User: Which surface of the transcriptional regulator MraZ, from an Actinomycetes bacterium, does this 67-residue minibinder cover?

Target sequence: MVFTGTYERSLDGKGRLVLPPKHRAKLPMGGYLTPHAGCLALFPTDVFEEMLSHMREQVRAGELERAALVGASTSAEEVELDAQGRIVLPPRLRSFAALENEVVVTGVYDHVEIWSAASWQLASDSFTDSAVTVFANGRGV

Starting binder: SFLDQLKGLSKDEKIKALFAHFVKVFDRAYRSRVEQDGPLSPEQARGIFESLWYVYSMVLEKILAEQ

The predicted pose of the binder on its target:
Amino acid sequence: MVFTGTYERSLDGKGRLVLPPKHRAKLPMGGYLTPHAGCLALFPTDVFEEMLSHMREQVRAGELERAALVGASTSAEEVELDAQGRIVLPPRLRSFAALENEVVVTGVYDHVEIWSAASWQLASDSFTDSAVTVFANGRGV
Amino acid sequence: SFLDQLKGLSKDEKIKALFAHFVKVFDRAYRSRVEQDGPLSPEQARGIFESLWYVYSMVLEKILAEQ
Repeated sequence: MVFTGTYERSLDGKGRLVLPPKHRAKLPMGGYLTPHAGCLALFPTDVFEEMLSHMREQVRAGELERAALVGASTSAEEVELDAQGRIVLPPRLRSFAALENEVVVTGVYDHVEIWSAASWQLASDSFTDSAVTVFANGRGV
Repeated sequence: SFLDQLKGLSKDEKIKALFAHFVKVFDRAYRSRVEQDGPLSPEQARGIFESLWYVYSMVLEKILAEQ
């Protein structure tokens, strides 16, 4: 299951976000909302649980510090869709990502990211420039 | 937009404007969090700072690469 596409949205007065229909269809049970570099990441439940399970295996193998697993587990918030396909963005996470009323919701392969519109405008040229190079030339063109 | 405001500025002026904008956005996010949750731990404040700086560092790298 792959998330793609970028959509402009507004948060309502309660900090709720209407997920784009194509993203919502792939998140019927909601998921886990986490801090991410410059934004929030929303993972489907099974994807997030697999990530934590893998981290736990790495801790058992001495490849990852237990503190990293604890941090990942404690920073995430489970979110559910309401009847209108909205999720509530917790105030703590909205502040972390500097979200205001205008946001950009974008698919990133196995998860969705939620950016402030301002931060997205700063970052998106870098993302687009990299993708154009890959698509236009391909590897080995 | 902020990026449009940088057009025509020298490299030094762009860097100054970028840091001023970063400080303004960070201050707003920090104050909003404090209003909601009370005083932040150093770790919580650092998290907000580092998340925003990730974005602003991309812009800074583009500015420094101009010439």

Model: It covers two target helices, around Ser95 and Leu122, and neighboring loops that include Ala37 and Glu100. The binder's second and third helices supply most of the contacts. All structures and binding changes here are computational predictions, not observations.

User: The starting binder is the baseline, the best design so far. Its Ser51 hydrogen-bonds to the target backbone at His36 and Gly38 and touches Phe96, while its Tyr56 rests on target Leu122. Is predicted binding stronger or weaker with Ser51Tyr and Tyr56Phe?

Model: Weaker, and the variant has no reliable predicted pose. Tyrosine may be too large for serine's place against the target backbone, but the two mutations can't be separated.

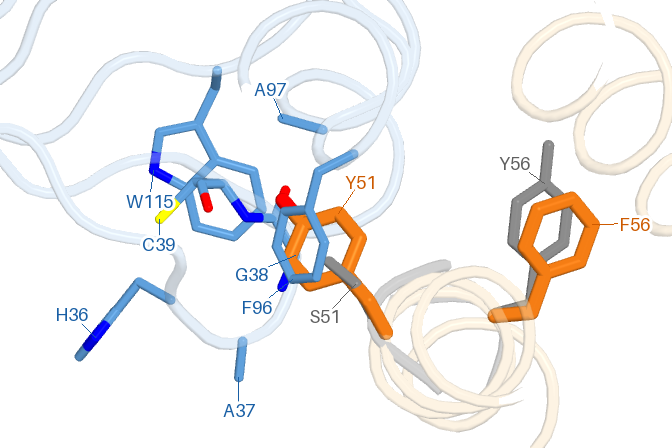
Ser51Tyr and Tyr56Phe laid onto the baseline pose near target His36, Gly38 and Phe96, with old side chains gray, new ones orange and target residues blue. Here and below, any dashes link polar atoms that lie close in one sampled model; the discussion ignores those that don't recur across predictions.

User: Binder Arg33, in the second helix, lies against target Arg92 and Ser95. Should Arg33Thr be considered a gain-of-binding variant?

Model: Yes, it is predicted to gain binding and becomes the baseline. Thr33 hydrogen-bonds to target Ser95, and removing a positive charge beside Arg92 probably relieves repulsion. Binder Ser51 gains a bond to the target's Phe96 backbone, although binder Gln36 loses its hold on Pro91 and Ser95.

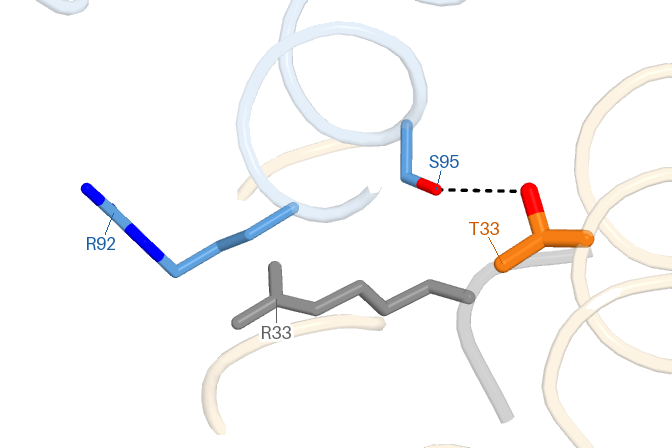
Arg33Thr beside target Arg92 and Ser95.

User: Binder Leu3 and Val55 both contact target Leu122, and Val55 also meets Ser119. Are Leu3Trp and Val55Met a good or bad idea for binding?

Model: A bad idea: predicted binding drops sharply, with no dependable pose. Both replacements are larger and may crowd the target helix, though either could be responsible.

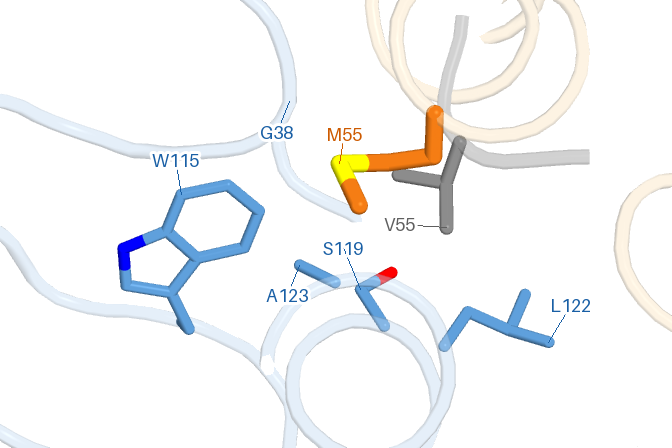
Val55Met among target Trp115, Ser119 and Leu122.

User: Binder Gln36 now only grazes target Arg94. Is Gln36Arg likely to gain or lose affinity?

Model: Likely neither, so the baseline stays. Arg36 lies against target Pro91 and hydrogen-bonds to its backbone and to Ser95. Those bonds may only repay the cost of restraining a long, charged side chain.

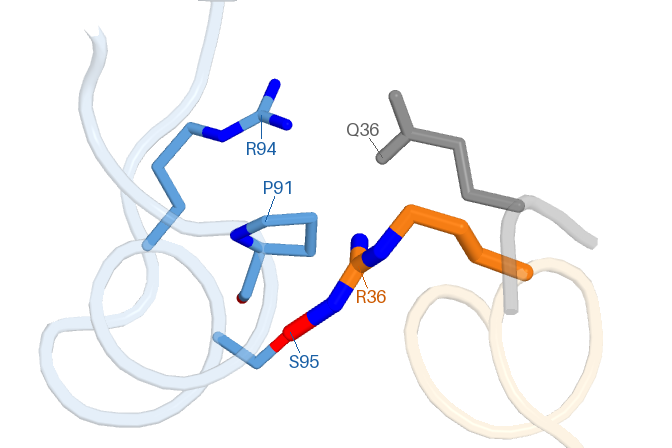
Gln36Arg near target Pro91, Arg94 and Ser95.

User: Binder Leu3 touches target Leu122, and binder Arg28 forms a salt bridge with Glu100. Do Leu3Val and Arg28Ile cost us anything?

Model: Yes, binding is predicted to fall, and the pose is uncertain. Isoleucine cannot form the salt bridge and valine has less reach than leucine, so either could contribute.

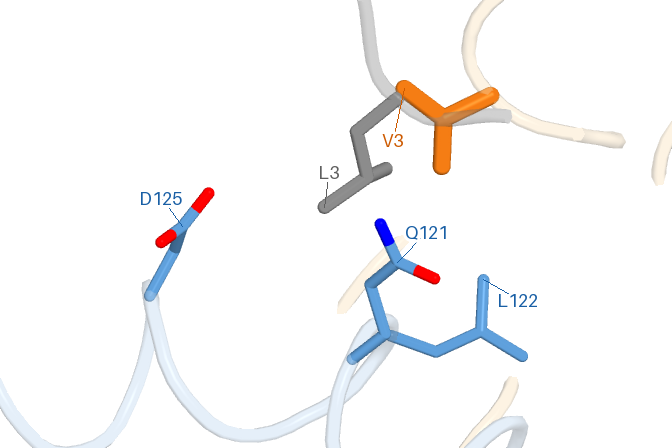
Leu3Val near target Gln121, Leu122 and Asp125.

User: Binder Ser1 brushes target Gln121, while Val55 sits on Ser119 and Leu122. Does binding come out stronger or weaker with Ser1Asp and Val55Ile?

Model: Weaker in the prediction, with no trustworthy pose. Both variants that enlarge Val55 fare worse, hinting at limited room, but each carries another mutation.

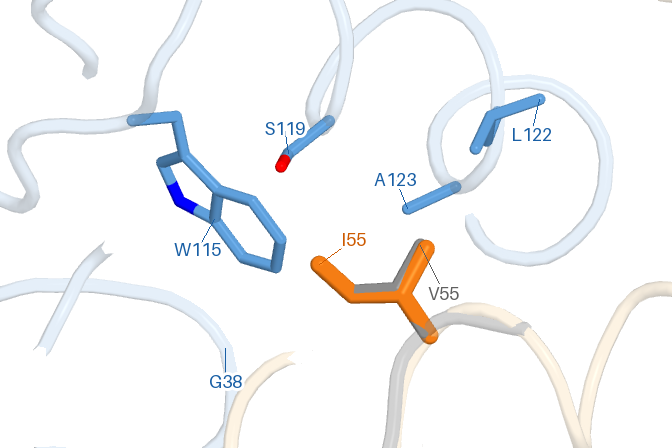
Val55Ile among target Trp115, Ser119 and Leu122.

User: Binder Thr33 hydrogen-bonds to target Ser95, and Gln36 skims Arg94. Do Thr33Asn and Gln36Arg make a gain-of-binding variant?

Model: Yes, the predicted gain is large, and this is the new baseline. Asn33 hydrogen-bonds to the target backbone at Ser95 and Leu99. Arg36 bonds to target Asn101, despite lying near the positive Arg94. Binder Asp37 gains a salt bridge to that Arg94 and contact with Pro91.

Gln36Arg alone is neutral, so Asn33 appears to make the difference, by itself or in partnership with Arg36. Its amide can both donate and accept hydrogen bonds, which suits exposed backbone.

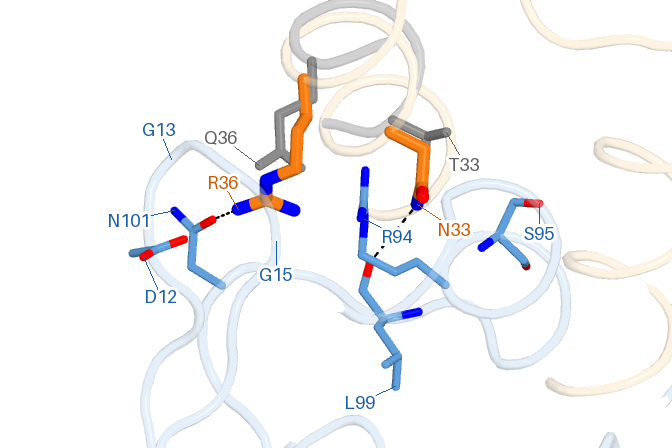
Thr33Asn and Gln36Arg near target Arg94, Ser95, Leu99 and Asn101, with the old binder laid onto the new pose.

User: Binder Asp27 has no lasting target contact, and Ile48, in the third helix, rests on target Ser95 and Ala98. Are Asp27Leu and Ile48Met good or bad for binding?

Model: Good: predicted affinity rises, and both join the baseline. Met48 keeps the same partners, and Leu27 stays off the target. Binder Leu40 now touches target Ser95, while binder Gln44 lets go of it. Flexible methionine may fit better, or leucine may stabilize the binder's helix, but neither is tested alone.

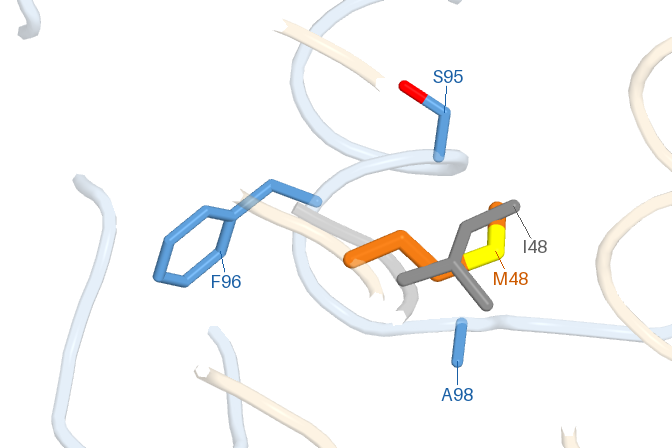
Ile48Met against target Ser95, Phe96 and Ala98.

User: Binder Leu40, in a loop, contacts target Ser95, and Val59 contacts Leu122. Is affinity likely to rise or fall with Leu40Tyr and Val59Asn?

Model: Likely to fall a long way. Tyr40 still touches target Ser95, but binder Asn33 loses its bond to that residue's backbone. Asn59 trades nonpolar contact with Leu122 for a backbone hydrogen bond. Either disturbance could matter.

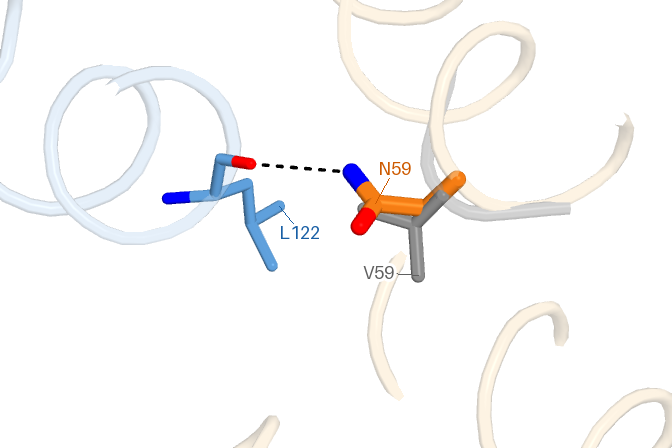
Val59Asn beside target Leu122.

User: Neither Ser41 nor Ala45 of the binder touches the target consistently. Do Ser41Thr and Ala45Val cost any binding?

Model: No, predicted binding holds, and the baseline is unchanged. The new side chains also stay clear of the target, probably explaining the tolerance.

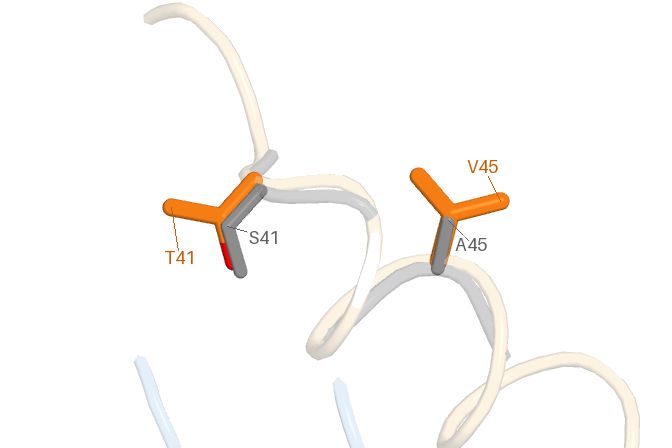
Ser41Thr and Ala45Val, with no target residue close enough to draw.

User: Binder Arg36 bonds to target Asn101 near Arg94, and binder Tyr54 leans on target Ala37. Is binding stronger or weaker with Arg36Tyr and Tyr54Trp?

Model: Much weaker, by prediction. Tyr36 lies on target Pro91 without the Asn101 bond, while Trp54 reaches Trp115 and Phe127 as well as Ala37. The lost bond or strain from the larger rings may outweigh the added contact.

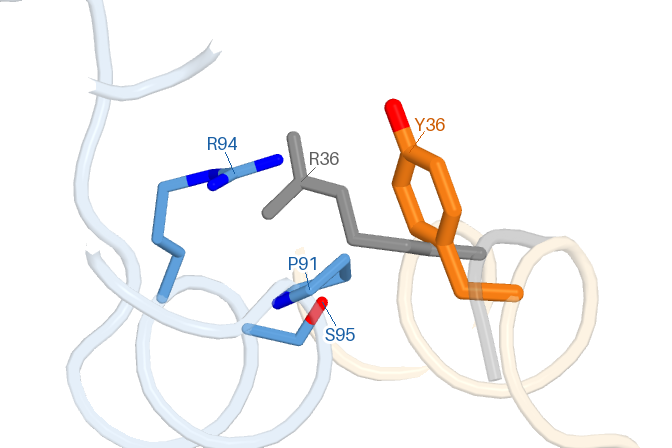
Arg36Tyr near target Pro91, Arg94 and Ser95, with the old binder laid onto the new pose.

User: Binder Val25 just reaches target Ala118, and Ala29 nestles against Ala98 and Glu100. Should Val25Asn with Ala29Thr count as gaining binding?

Model: No, it is predicted to lose binding. Asn25 remains marginal, and Thr29 keeps only target Ala98. Binder Asn33 also loses its Ser95 backbone bond. Branched threonine may nudge the second helix away, although Val25Asn could contribute.

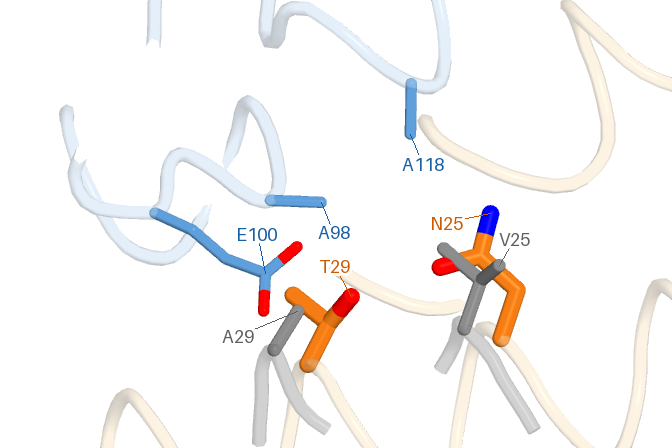
Val25Asn and Ala29Thr near target Ala98, Glu100 and Ala118.

User: Binder Tyr56 lies on target Leu122. Is Tyr56His a good or bad idea?

Model: Neither, really. Predicted binding holds steady, so Tyr56 stays. His56 keeps the Leu122 contact, and binder His21 joins it, suggesting that a smaller ring can serve here.

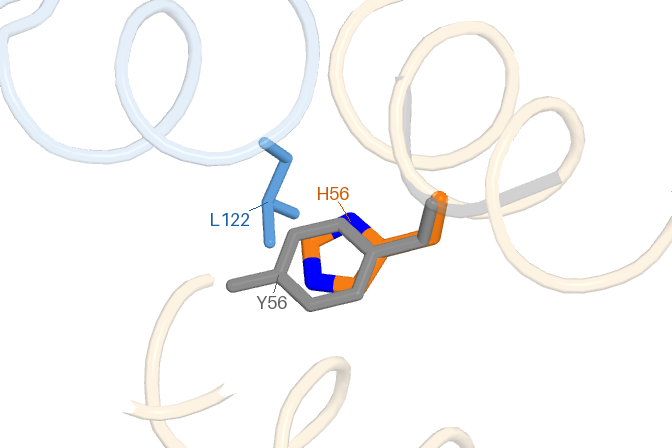
Tyr56His against target Leu122.

User: Binder Arg28 pairs with target Glu100, and Leu40 touches Ser95. Are Arg28Gln and Leu40Tyr likely to gain or lose affinity?

Model: Likely to lose a great deal. Gln28 hydrogen-bonds to Glu100 but lacks the charge for a salt bridge. Tyr40 stays on Ser95, and binder Asn33 again loses its backbone bond there. Both Leu40Tyr variants share that loss and a steep predicted drop, which casts suspicion on the bulky ring without isolating it.

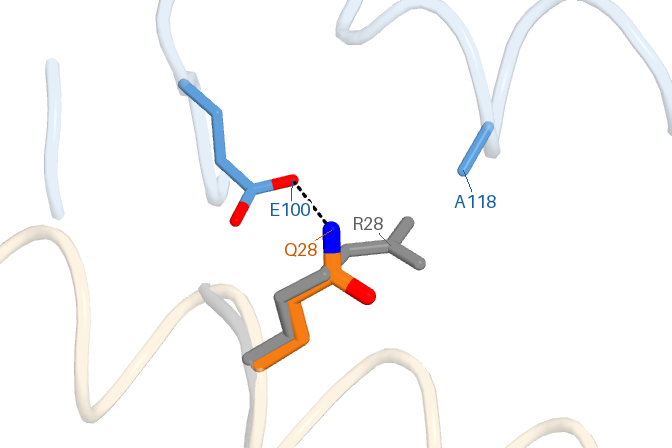
Arg28Gln near target Glu100 and Ala118.

User: Binder Val59 sits against target Leu122. Does Val59Gly cost us anything?

Model: Yes, predicted binding is reduced. Gly59 makes no stable contact, and a new hydrogen bond from binder Ser1 to target Asp125 evidently doesn't compensate. This lone mutation suggests that nonpolar cover of Leu122 matters, though glycine may also loosen the helix.

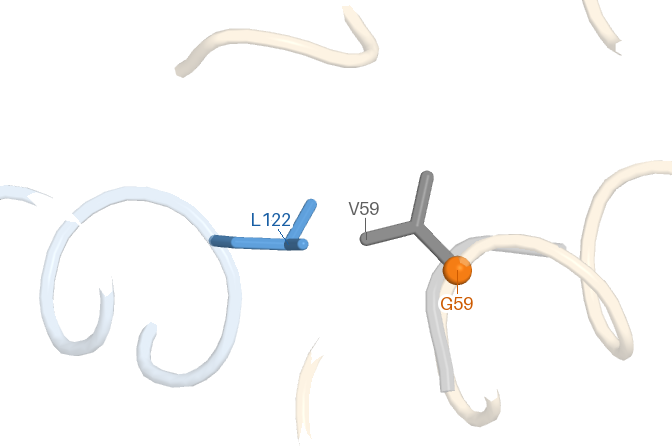
Val59Gly beside target Leu122.

User: Binder Ser32 hardly meets target Glu100, and Tyr56 rests on Leu122. Do Ser32Leu and Tyr56Leu make binding stronger or weaker?

Model: Weaker, as modelled. Leu32 presses against the charged Glu100, a poor partner for a greasy side chain. Leu56 loses Leu122, as does binder Leu3, although binder His21 gains that contact. Either site could explain the decline.

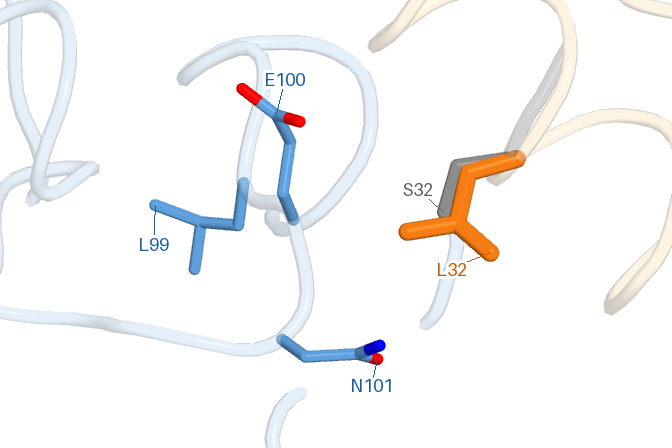
Ser32Leu near target Leu99, Glu100 and Asn101.

User: Binder Arg28 and Asp37 form salt bridges with target Glu100 and Arg94, and Asp37 also touches Pro91. Is Arg28Ala with Asp37Gln a gain-of-binding variant?

Model: No, a loss is predicted. Ala28 scarcely reaches Glu100, while Gln37 stays on Pro91 and bonds to its backbone. Both salt bridges disappear, a plausible cause, though their shares are unknown.

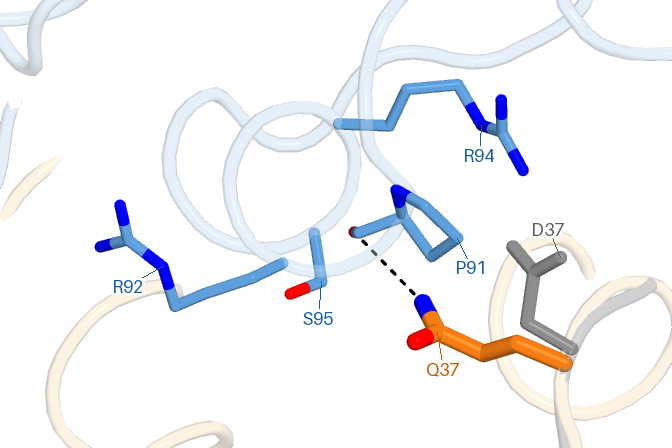
Asp37Gln near target Pro91, Arg92, Arg94 and Ser95.

User: Binder Asp37 contacts target Pro91 and Arg94, and Gly47 only brushes Phe96. Are Asp37Phe and Gly47Asp good or bad for binding?

Model: Bad, since predicted binding drops. Phe37 lies against Arg94 without pairing charges, Asp47 remains peripheral, and binder Asn33 loses its Ser95 backbone bond. This fits a preference for an acid at position 37, although Gly47Asp may share the blame.

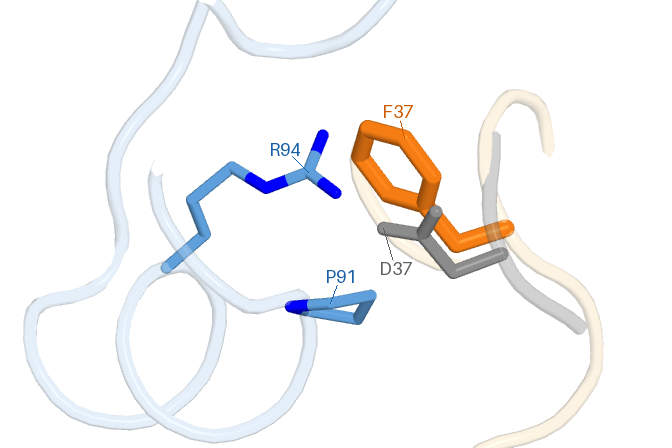
Asp37Phe beside target Pro91 and Arg94.

User: Which design is best overall?

Model: The one carrying Asp27Leu, Arg33Asn, Gln36Arg and Ile48Met. It is predicted to bind far better than the start, and its interface is modelled with confidence.

Final binder: SFLDQLKGLSKDEKIKALFAHFVKVFLRAYRSNVERDGPLSPEQARGMFESLWYVYSMVLEKILAEQ

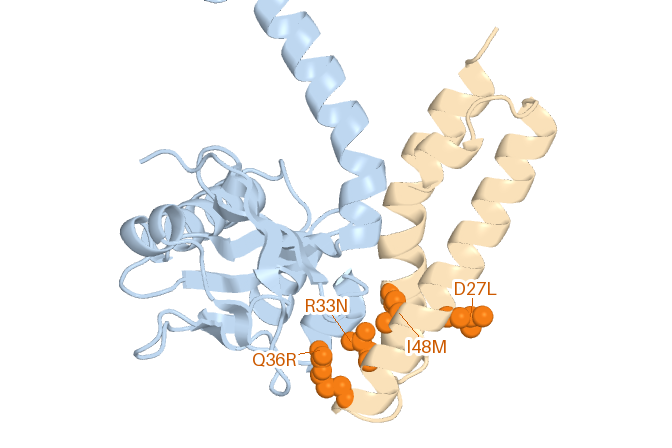
The final complex, with the target pale blue, the binder pale orange and side chains that differ from the start as orange spheres.

User: What does this target want from a binder?

Model: Around target Ser95, the predictions favor a compact, neutral hydrogen-bonding residue at binder position 33, best of all asparagine reaching the Ser95 and Leu99 backbone, accompanied by Arg36 bonding to Asn101. They also favor opposite charges on either side, with binder Arg28 facing Glu100 and Asp37 facing Arg94. Small Ala29 and nonpolar Leu40 and Met48 complete this patch of the binder.

Target Leu122 appears to want nonpolar cover from binder Leu3, Val55 and Val59, plus a ring at position 56, where tyrosine and histidine do about equally well. Binder Ser51 and Tyr54 meet target Phe96 and Ala37, while positions 41 and 45 tolerate modest changes.

The predictions argue most directly against arginine at binder position 33, beside target Arg92, and glycine at 59. Less certainly, because the evidence comes from paired mutations, they discourage breaking either salt bridge or adding bulk at binder positions 29, 40, 51, 54 and 55.